Sequence changes in a minibinder against a Photobacterium orphan protein

The target was an orphan protein from Photobacterium, with this sequence: MDKQQAIYQIMSFGPERDSAFSIYLNAEPSADNAPFIVTKPLLIKVLNKYLTHEIDDDDLEQWANLINFRDDIDGDAIEDWLYALGNQEMMGNNGNKKANIERMLALLNHQ

The starting minibinder had this sequence: RRRRRRRYRRYMFKLLSGKGGSEPAITTTAVTSEADLKALLAAIRRIRDELERLLEEADDEDEEERVAERFGADYARRAAA

Backbone model:
């Protein structure tokens, strides 16, 4: 699989995620390559995986960190959502992450 | 451009979490509806826009960090008033 496919496996928590990390991290950097764009549909997929317990809180945190720290992953389209996910205390319901994420999905699906 | 965007996001995360030694920038009534969540996202965007305007005037990364720290402290004082 190529670099873009590897990033997609990582960012979507796909079945080839573990092997995709090796490919992604060993890939040569290129200033000319377009970044991987994190879209709202991808965010929706990840949040659904969280609600179905396919991924946990640590997985979601790692996912956000990849977006924030990698030059070749572009999160601009979902930036506001990243701030809310990383700072759920702003929602005033000490640790009710399920309800927060359900509301995020409802709002995201309203387009 | 992307390296600058990443630094700006880091400054925003510090500001919103309050880990820079100040209160969180947004302390609100519990979000219990989609309308409450939409309002929170709009508030986050306004704070980000204000901070980014100040950061774009900084001459280097050290000044950016000082701007971000001062913005956080000033914003926390405004929210407490």
């Amino acid at each position: 699989m190529d670099k873009q496919q590897a990033i997609y496996q990582i960012m979507s928590f796909g079945p080839e995620r573990d092997s995709a990390f090796s490919i992604y991290l060993n890939a040569e950097p290129s200033a000319d390559n377009a970044p991987f764009i994190v879209t709202k549909p991808l965010l929706i997929k990840v949040l659904n995986k969280y609600l179905t317990h396919e991924i946990d809180d640590d997985d979601l945190e790692q996912w956000a960190n990849l977006i924030n720290f990698r030059d070749d992953i572009d999160g601009d389209a979902i930036e506001d959502w990243l701030y809310a996910l990383g700072n759920q205390e702003m929602m005033g319901n000490n640790g009710n992450k399920k309800a927060n994420i359900e509301r995020m999905l409802a709002l995201l699906n309203h387009q | 451009r992307r390296r600058r965007r990443r630094r700006y996001r880091r400054y925003m995360f510090k500001l919103l979490s309050g880990k820079g030694g100040s209160e969180p920038a947004i302390t609100t009534t519990a979000v219990t509806s989609e309308a409450d969540l939409k309002a929170l996202l709009a508030a986050i965007r306004r704070i980000r826009d204000e901070l980014e305007r100040l950061l774009e005037e900084a001459d280097d990364e050290d000044e950016e960090e000082r701007v971000a720290e001062r913005f956080g402290a000033d914003y926390a004082r405004r929210a407490a008033a």

All structures and binding outcomes described here were predicted by computation, and none was measured in an experiment.

The first round made the changes T28P/A30E, and the modelled interface improved. Both positions lay in the binder's loop between helices 1 and 2. Thr28 had formed a hydrogen bond to the backbone of target Met90, whereas Pro28 rested against that methionine. Ala30 had sat against target Gly92, while Glu30 only grazed target Met91, Gly92 and Asn93. Elsewhere, binder Arg2 gained a hydrogen bond to the backbone of target Asp71, and binder Arg45 lost its salt bridge with target Asp80. Proline may have stiffened the loop while offering a nonpolar surface to the methionine, but neither change was tested alone. This variant became the current lead.

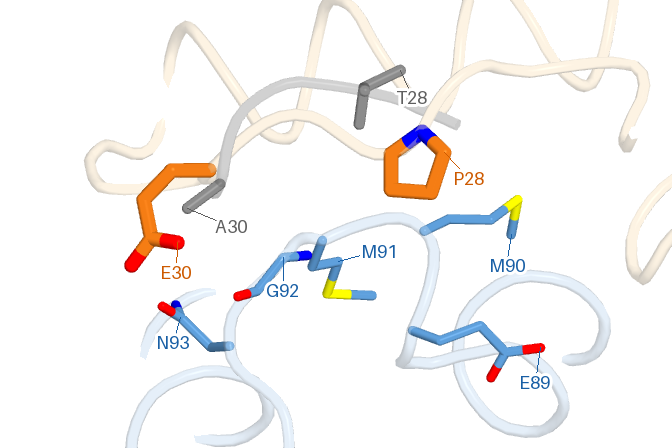
T28P/A30E is shown near target Met90, Met91, Gly92 and Asn93, with old side chains in gray, new ones in orange and target residues in blue. Throughout, dashed lines are the polar contacts of just the one model drawn; the description keeps to bonds found in a majority of the models.

In round two, T32L/L37I came out far behind the current lead in the prediction. Leu37, on binder helix 2, had nestled against target Arg103, Met104 and Leu107, while Thr32 in the loop had only brushed target Arg103. The variant could not be placed on the target with confidence, so its contacts were unknown. Isoleucine branches closer to the backbone than leucine and may have fitted this patch poorly, although the loop change could also have been responsible. Both were discarded.

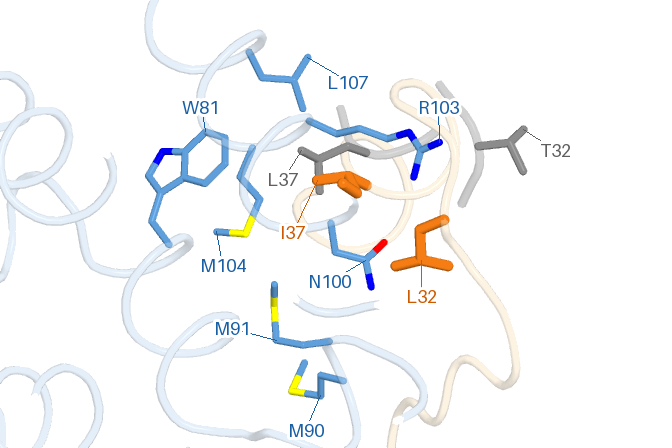
T32L/L37I is shown with target residues including Arg103, Met104 and Leu107.

Round three tried M12D/T32Q/L41W, and the modelled interface deteriorated sharply. In the current lead, Met12 on helix 1 lay against target Tyr83, Leu41 on helix 2 met target Asp80 and Trp81, and Thr32 was peripheral. No reliable binding arrangement emerged for the variant. Aspartate would put a charge beside an aromatic ring, and tryptophan would need much more room than leucine. Either could have disturbed the packing, but their effects could not be separated from that of T32Q.

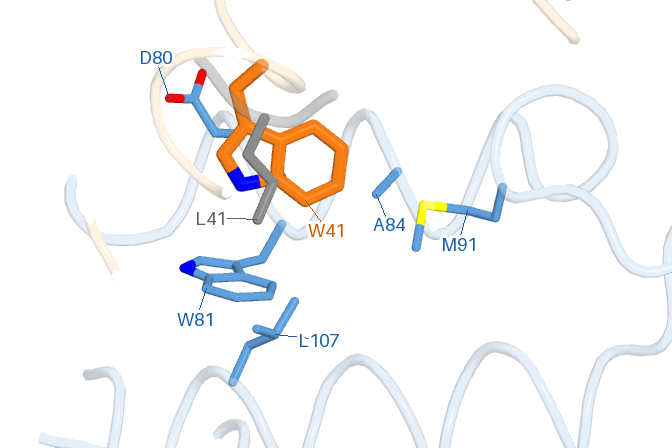
L41W is shown with target Asp80, Trp81, Ala84, Met91 and Leu107.

With R2L/S33R, round four fell far behind in the prediction. Arg2, near the start of binder helix 1, had touched target Asp71 and hydrogen-bonded to its backbone, an interaction that a leucine side chain cannot supply. Binder Ser33 had been at the fringe of target Arg103, where another arginine might bring charge repulsion. Both explanations remained tentative because the variant's position on the target was uncertain.

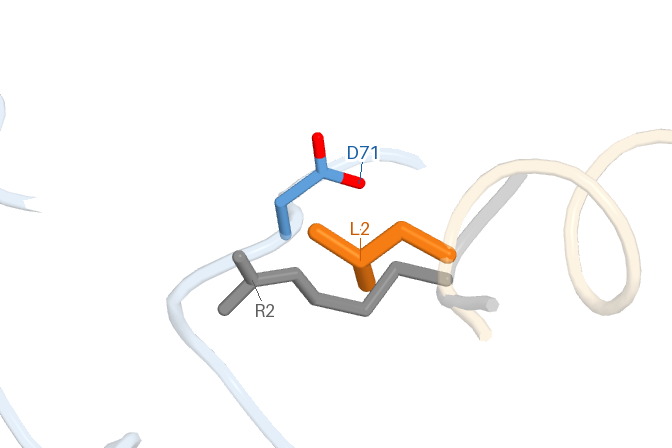
R2L is shown beside target Asp71, with the variant superimposed on the earlier design's pose.

Round five combined M12W/F13Y/R45Q and brought a large deterioration in the modelled interface. Binder Met12 and Phe13 had both leaned on target Tyr83, while binder Arg45 had made only slight contact with target Asp80. Enlarging neighbouring side chains around the same tyrosine may have crowded it, but there was no trustworthy model of the complex in which to check this.

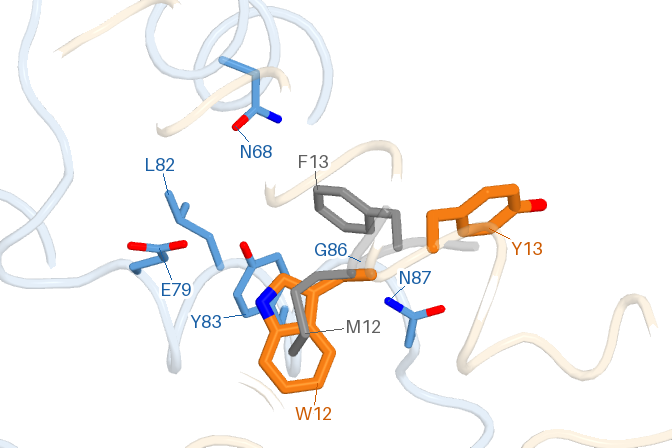
M12W/F13Y is shown around target Leu82, Tyr83 and Asn87, with the variant laid over the earlier design's pose.

The sixth round, R2H/E30S, came out behind in the prediction. His2 only skimmed target Pro35, Asp71 and Asp74, lacking the backbone hydrogen bond and close packing that arginine had made with Asp71. Ser30, like the glutamate before it, stayed at the margin of target Met91 and Gly92. Binder Thr29 gained a backbone hydrogen bond with target Gly92, but packing was lost between binder Arg9 and target Asn68, and between binder Ile44 and target Ala84. The shorter reach of histidine was a plausible cause, though it was not isolated. The current lead was retained.

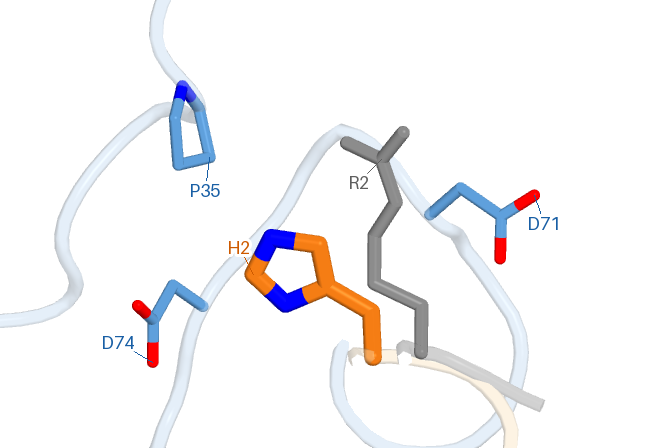
R2H is shown with target Pro35, Asp71 and Asp74.

Round seven tested S17K alone, and the prediction was essentially unchanged. Ser17, on binder helix 1, had hardly reached target Asn87 and Glu89. The longer lysine lay along Asn87, formed a salt bridge with Glu89 and donated a hydrogen bond to the backbone of target Gly86. These additions brought no clear advantage, perhaps because ordering a flexible lysine and stripping away its water cost about as much as the contacts returned. The change was not kept.

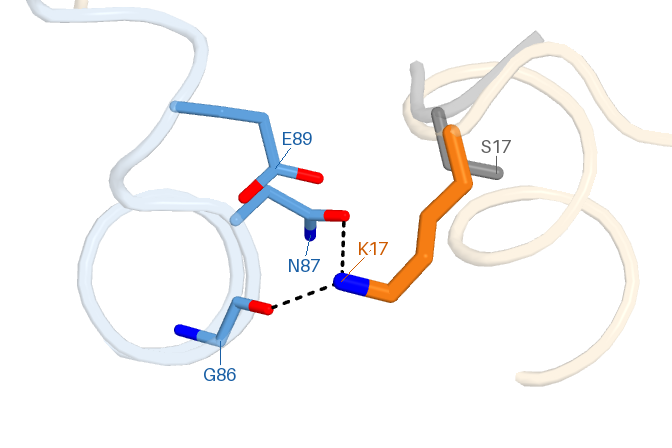
S17K is shown with target Gly86, Asn87 and Glu89.

After V31E/K38E/L41E in round eight, the modelled interface deteriorated severely. Binder Val31 had pressed against target Met91 while the two backbones shared a hydrogen bond. Binder Leu41 had covered target Asp80 and Trp81, and binder Lys38 had just reached target Leu107. The variant had no dependable placement. A likely inference was that charged glutamates suited the two hydrophobic positions poorly, especially at position 41, next to the target's negatively charged Asp80.

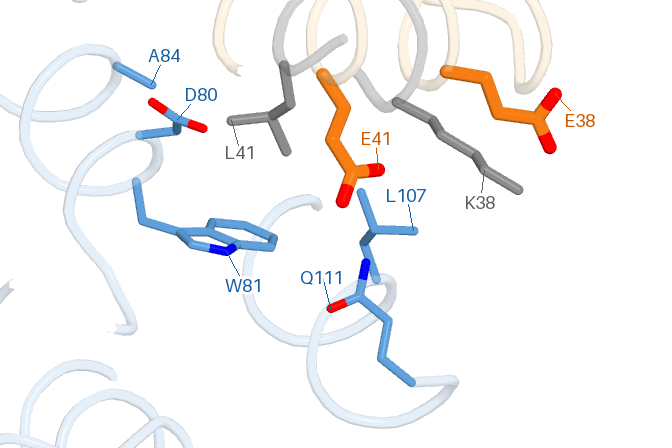
K38E/L41E is shown near target Asp80, Trp81 and Leu107, with the variant overlaid on the earlier design's pose.

The single change E30G put round nine far behind in the prediction. Binder Glu30 had made only glancing contact with target Met91, Gly92 and Asn93, so its contacts did not explain why the complex could no longer be modelled confidently. Glycine allows much more backbone freedom than the alanine, glutamate or serine seen here earlier, and it may have loosened the loop.

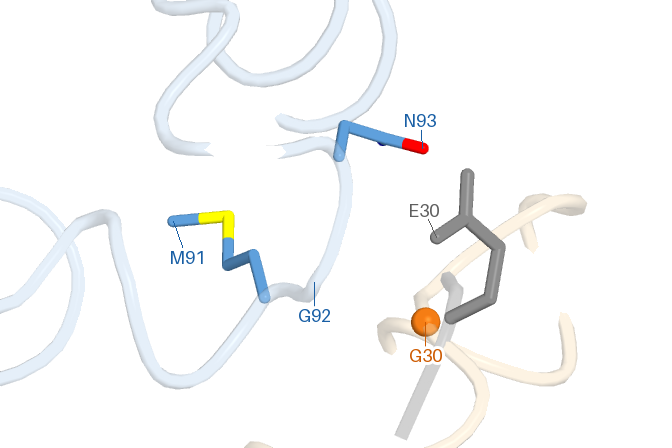
E30G is shown beside target Met91, Gly92 and Asn93.

Round ten introduced P28N/L40T/L41F, and the modelled interface deteriorated greatly. Asn28 gave up the proline's packing against target Met90 and only grazed target Gly92. Binder Leu40 had touched target Met90 and Met91, whereas the smaller, more polar Thr40 made no consistent contact. Phe41 still met target Trp81, but lay against Ala84 in place of Asp80. Contacts along binder helix 1 also shifted, with Arg6 no longer resting on target Asn68 and Phe69. Uncovering the target's methionines probably contributed, although no single change could be blamed.

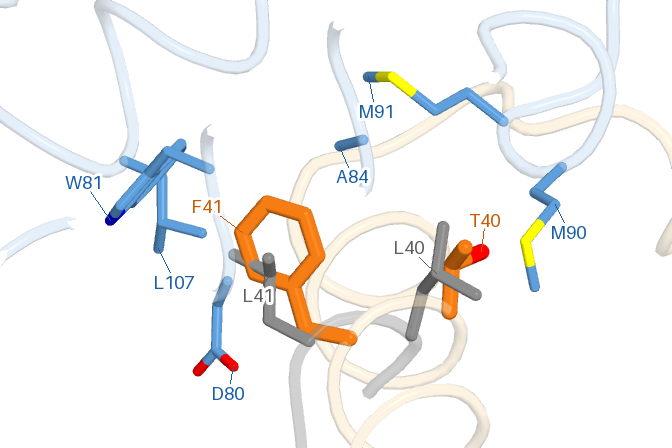
L40T/L41F is shown with target Asp80, Trp81, Ala84, Met90 and Met91.

In round eleven, L16I/E30A/L40Q ended far behind the current lead in the prediction. Binder Leu16 had bridged target Tyr83 and Met90, and binder Leu40 had met target Met90 and Met91 from the other helix. No convincing complex was obtained. Alanine at the peripheral position 30 had been compatible with the starting interface, so suspicion fell more on the other changes, which put a differently branched side chain and a polar amide against a hydrophobic surface.

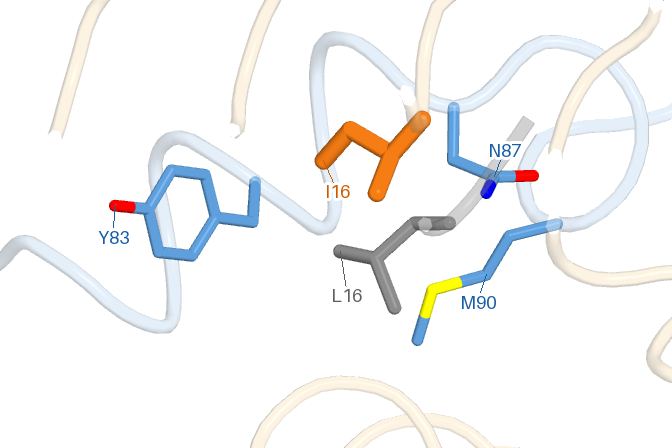
L16I is shown with target Tyr83, Asn87 and Met90.

Round twelve made the single change F13N, which came out ahead in the prediction. Phe13 on binder helix 1 had rested against target Tyr83. Asn13 preserved that contact and added a hydrogen bond to target Asn87, while binder Arg6 gained one to the backbone of target Phe69. The position appeared to lie where hydrophobic surface gave way to polar groups, so that a small amide could serve both. F13N joined T28P/A30E in the current lead.

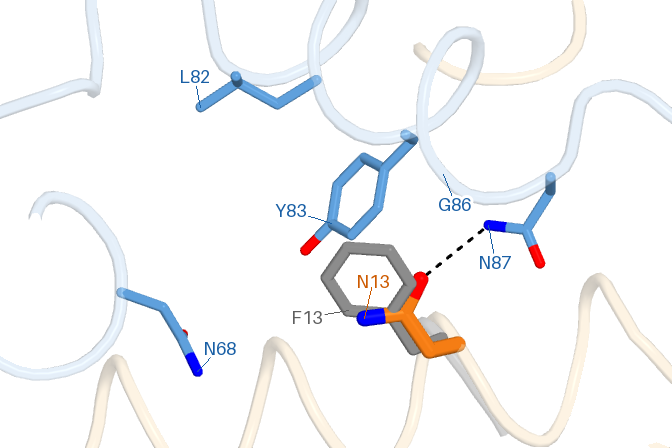
F13N is shown with target residues including Tyr83 and Asn87.

R9Y/L37A/L41H followed in round thirteen, with a steep deterioration of the modelled interface. Binder Arg9 had lain against target Asn68 and hydrogen-bonded to both its side chain and its backbone. Binder Leu37 had covered target Arg103, Met104 and Leu107, and binder Leu41 had covered target Asp80 and Trp81. The variant could not be positioned reliably. Tyrosine was unlikely to reproduce arginine's hydrogen bonding, alanine removed hydrophobic bulk and histidine added polarity, so any of them could have contributed.

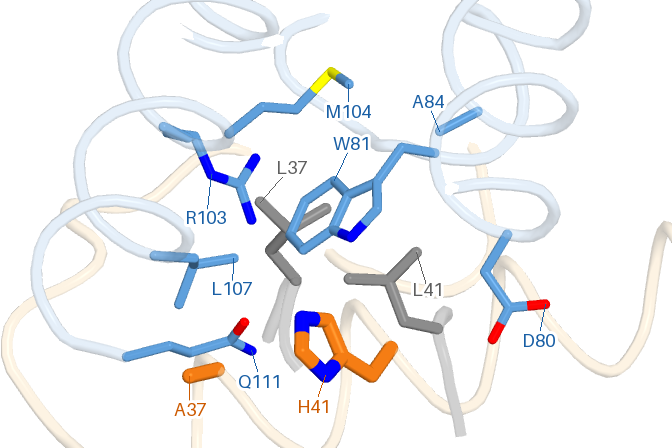
L37A/L41H is shown with target Asp80, Trp81, Arg103, Met104 and Leu107.

In round fourteen, T29V finished about level with the current lead in the prediction. Thr29 in the binder loop had shared a backbone hydrogen bond with target Met90, whereas the similarly shaped Val29 only brushed target Met90, Met91 and Gly92. Neither that bond nor the threonine hydroxyl seemed decisive, and Thr29 stayed.

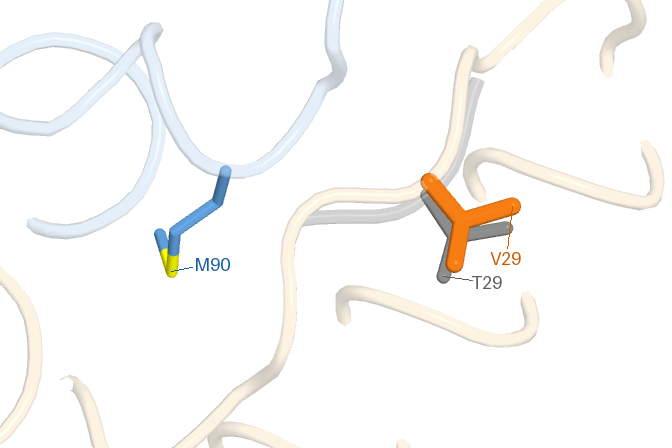
T29V is shown beside target Met90.

Round fifteen tested M12F, and the modelled interface deteriorated. Both Met12 and Phe12 of the binder lay against target Tyr83, so the contacts alone did not account for the difference. Flexible methionine may have adapted to the tyrosine better than a rigid ring could. That reading also fitted the earlier variants containing aspartate or tryptophan here, although those had carried other changes. Met12 was retained.

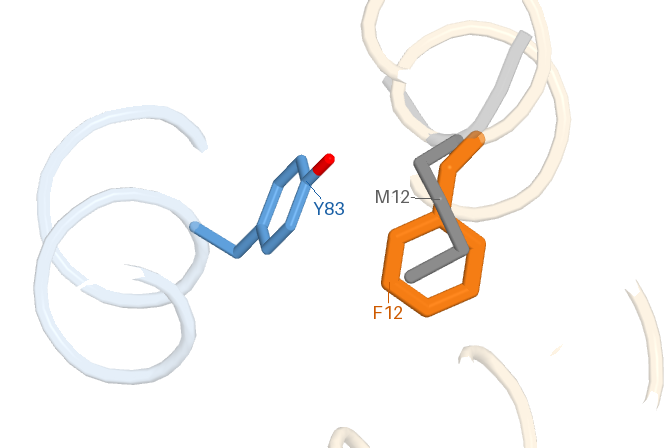
M12F is shown beside target Tyr83.

With V31I/K38E/R45A, round sixteen came out ahead in the prediction. Ile31 kept the valine's packing and backbone hydrogen bond with target Met91, but lost a backbone hydrogen bond to target Arg103. Glu38, like lysine, scarcely touched target Leu107. Ala45 gave up most of the arginine's contact with target Asp80, and binder Arg48 lost its salt bridge with target Glu79. The contacts thus offered no clear reason for the gain. Isoleucine may have filled the space beside Met91 better, or alanine may have favored the helix, but neither was isolated. All three changes were kept, and the tolerance of K38E here suggested that it had not been the main problem in round eight.

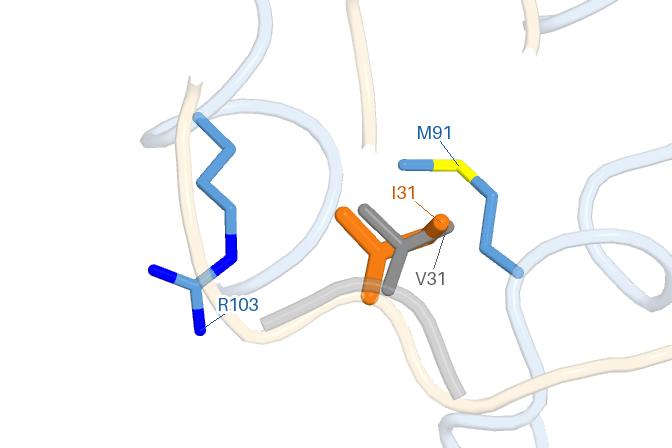
V31I is shown with target Met91 and Arg103.

The best design overall carried F13N/T28P/A30E/V31I/K38E/R45A. It came out far ahead of the starting design in the prediction, and its interface was modelled with confidence.

Its sequence was: RRRRRRRYRRYMNKLLSGKGGSEPAITPTEITSEADLEALLAAIARIRDELERLLEEADDEDEEERVAERFGADYARRAAA

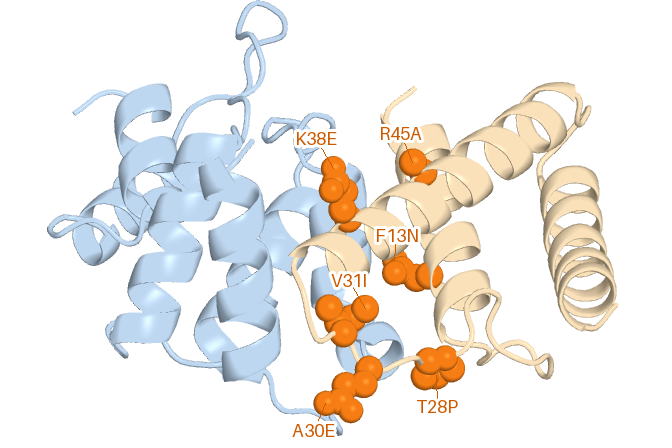
The whole final complex is shown with the target in pale blue, the binder in pale orange and the side chains that differ from the start as orange spheres.

Taken together, the predictions favored a binder that covered the target's hydrophobic surface with moderately sized nonpolar side chains. Binder Met12, Leu16 and Ile44 met target Tyr83, while binder Leu16, Ile26, Pro28, Leu40 and Ile44 surrounded target Met90. Binder Ile31 lay against target Met91, Leu41 against target Trp81, and Leu37 against target Met104 and Leu107. Around this core, the favored designs kept arginines at positions 2, 5, 6 and 9 facing target Asn68, Asp71, Asp76 and Glu79, and a small amide at position 13 reaching target Asn87.

The clearest things to avoid, according to the predictions, were glycine at binder position 30 and phenylalanine at position 12, each tested alone. Combined changes also argued, less directly, against replacing binder Arg2 or Arg9 and against making the core positions charged, polar or much bulkier. Extra polar contacts at position 17 brought no predicted benefit, and the designs that fared best preserved the core leucines while adjusting the residues around them.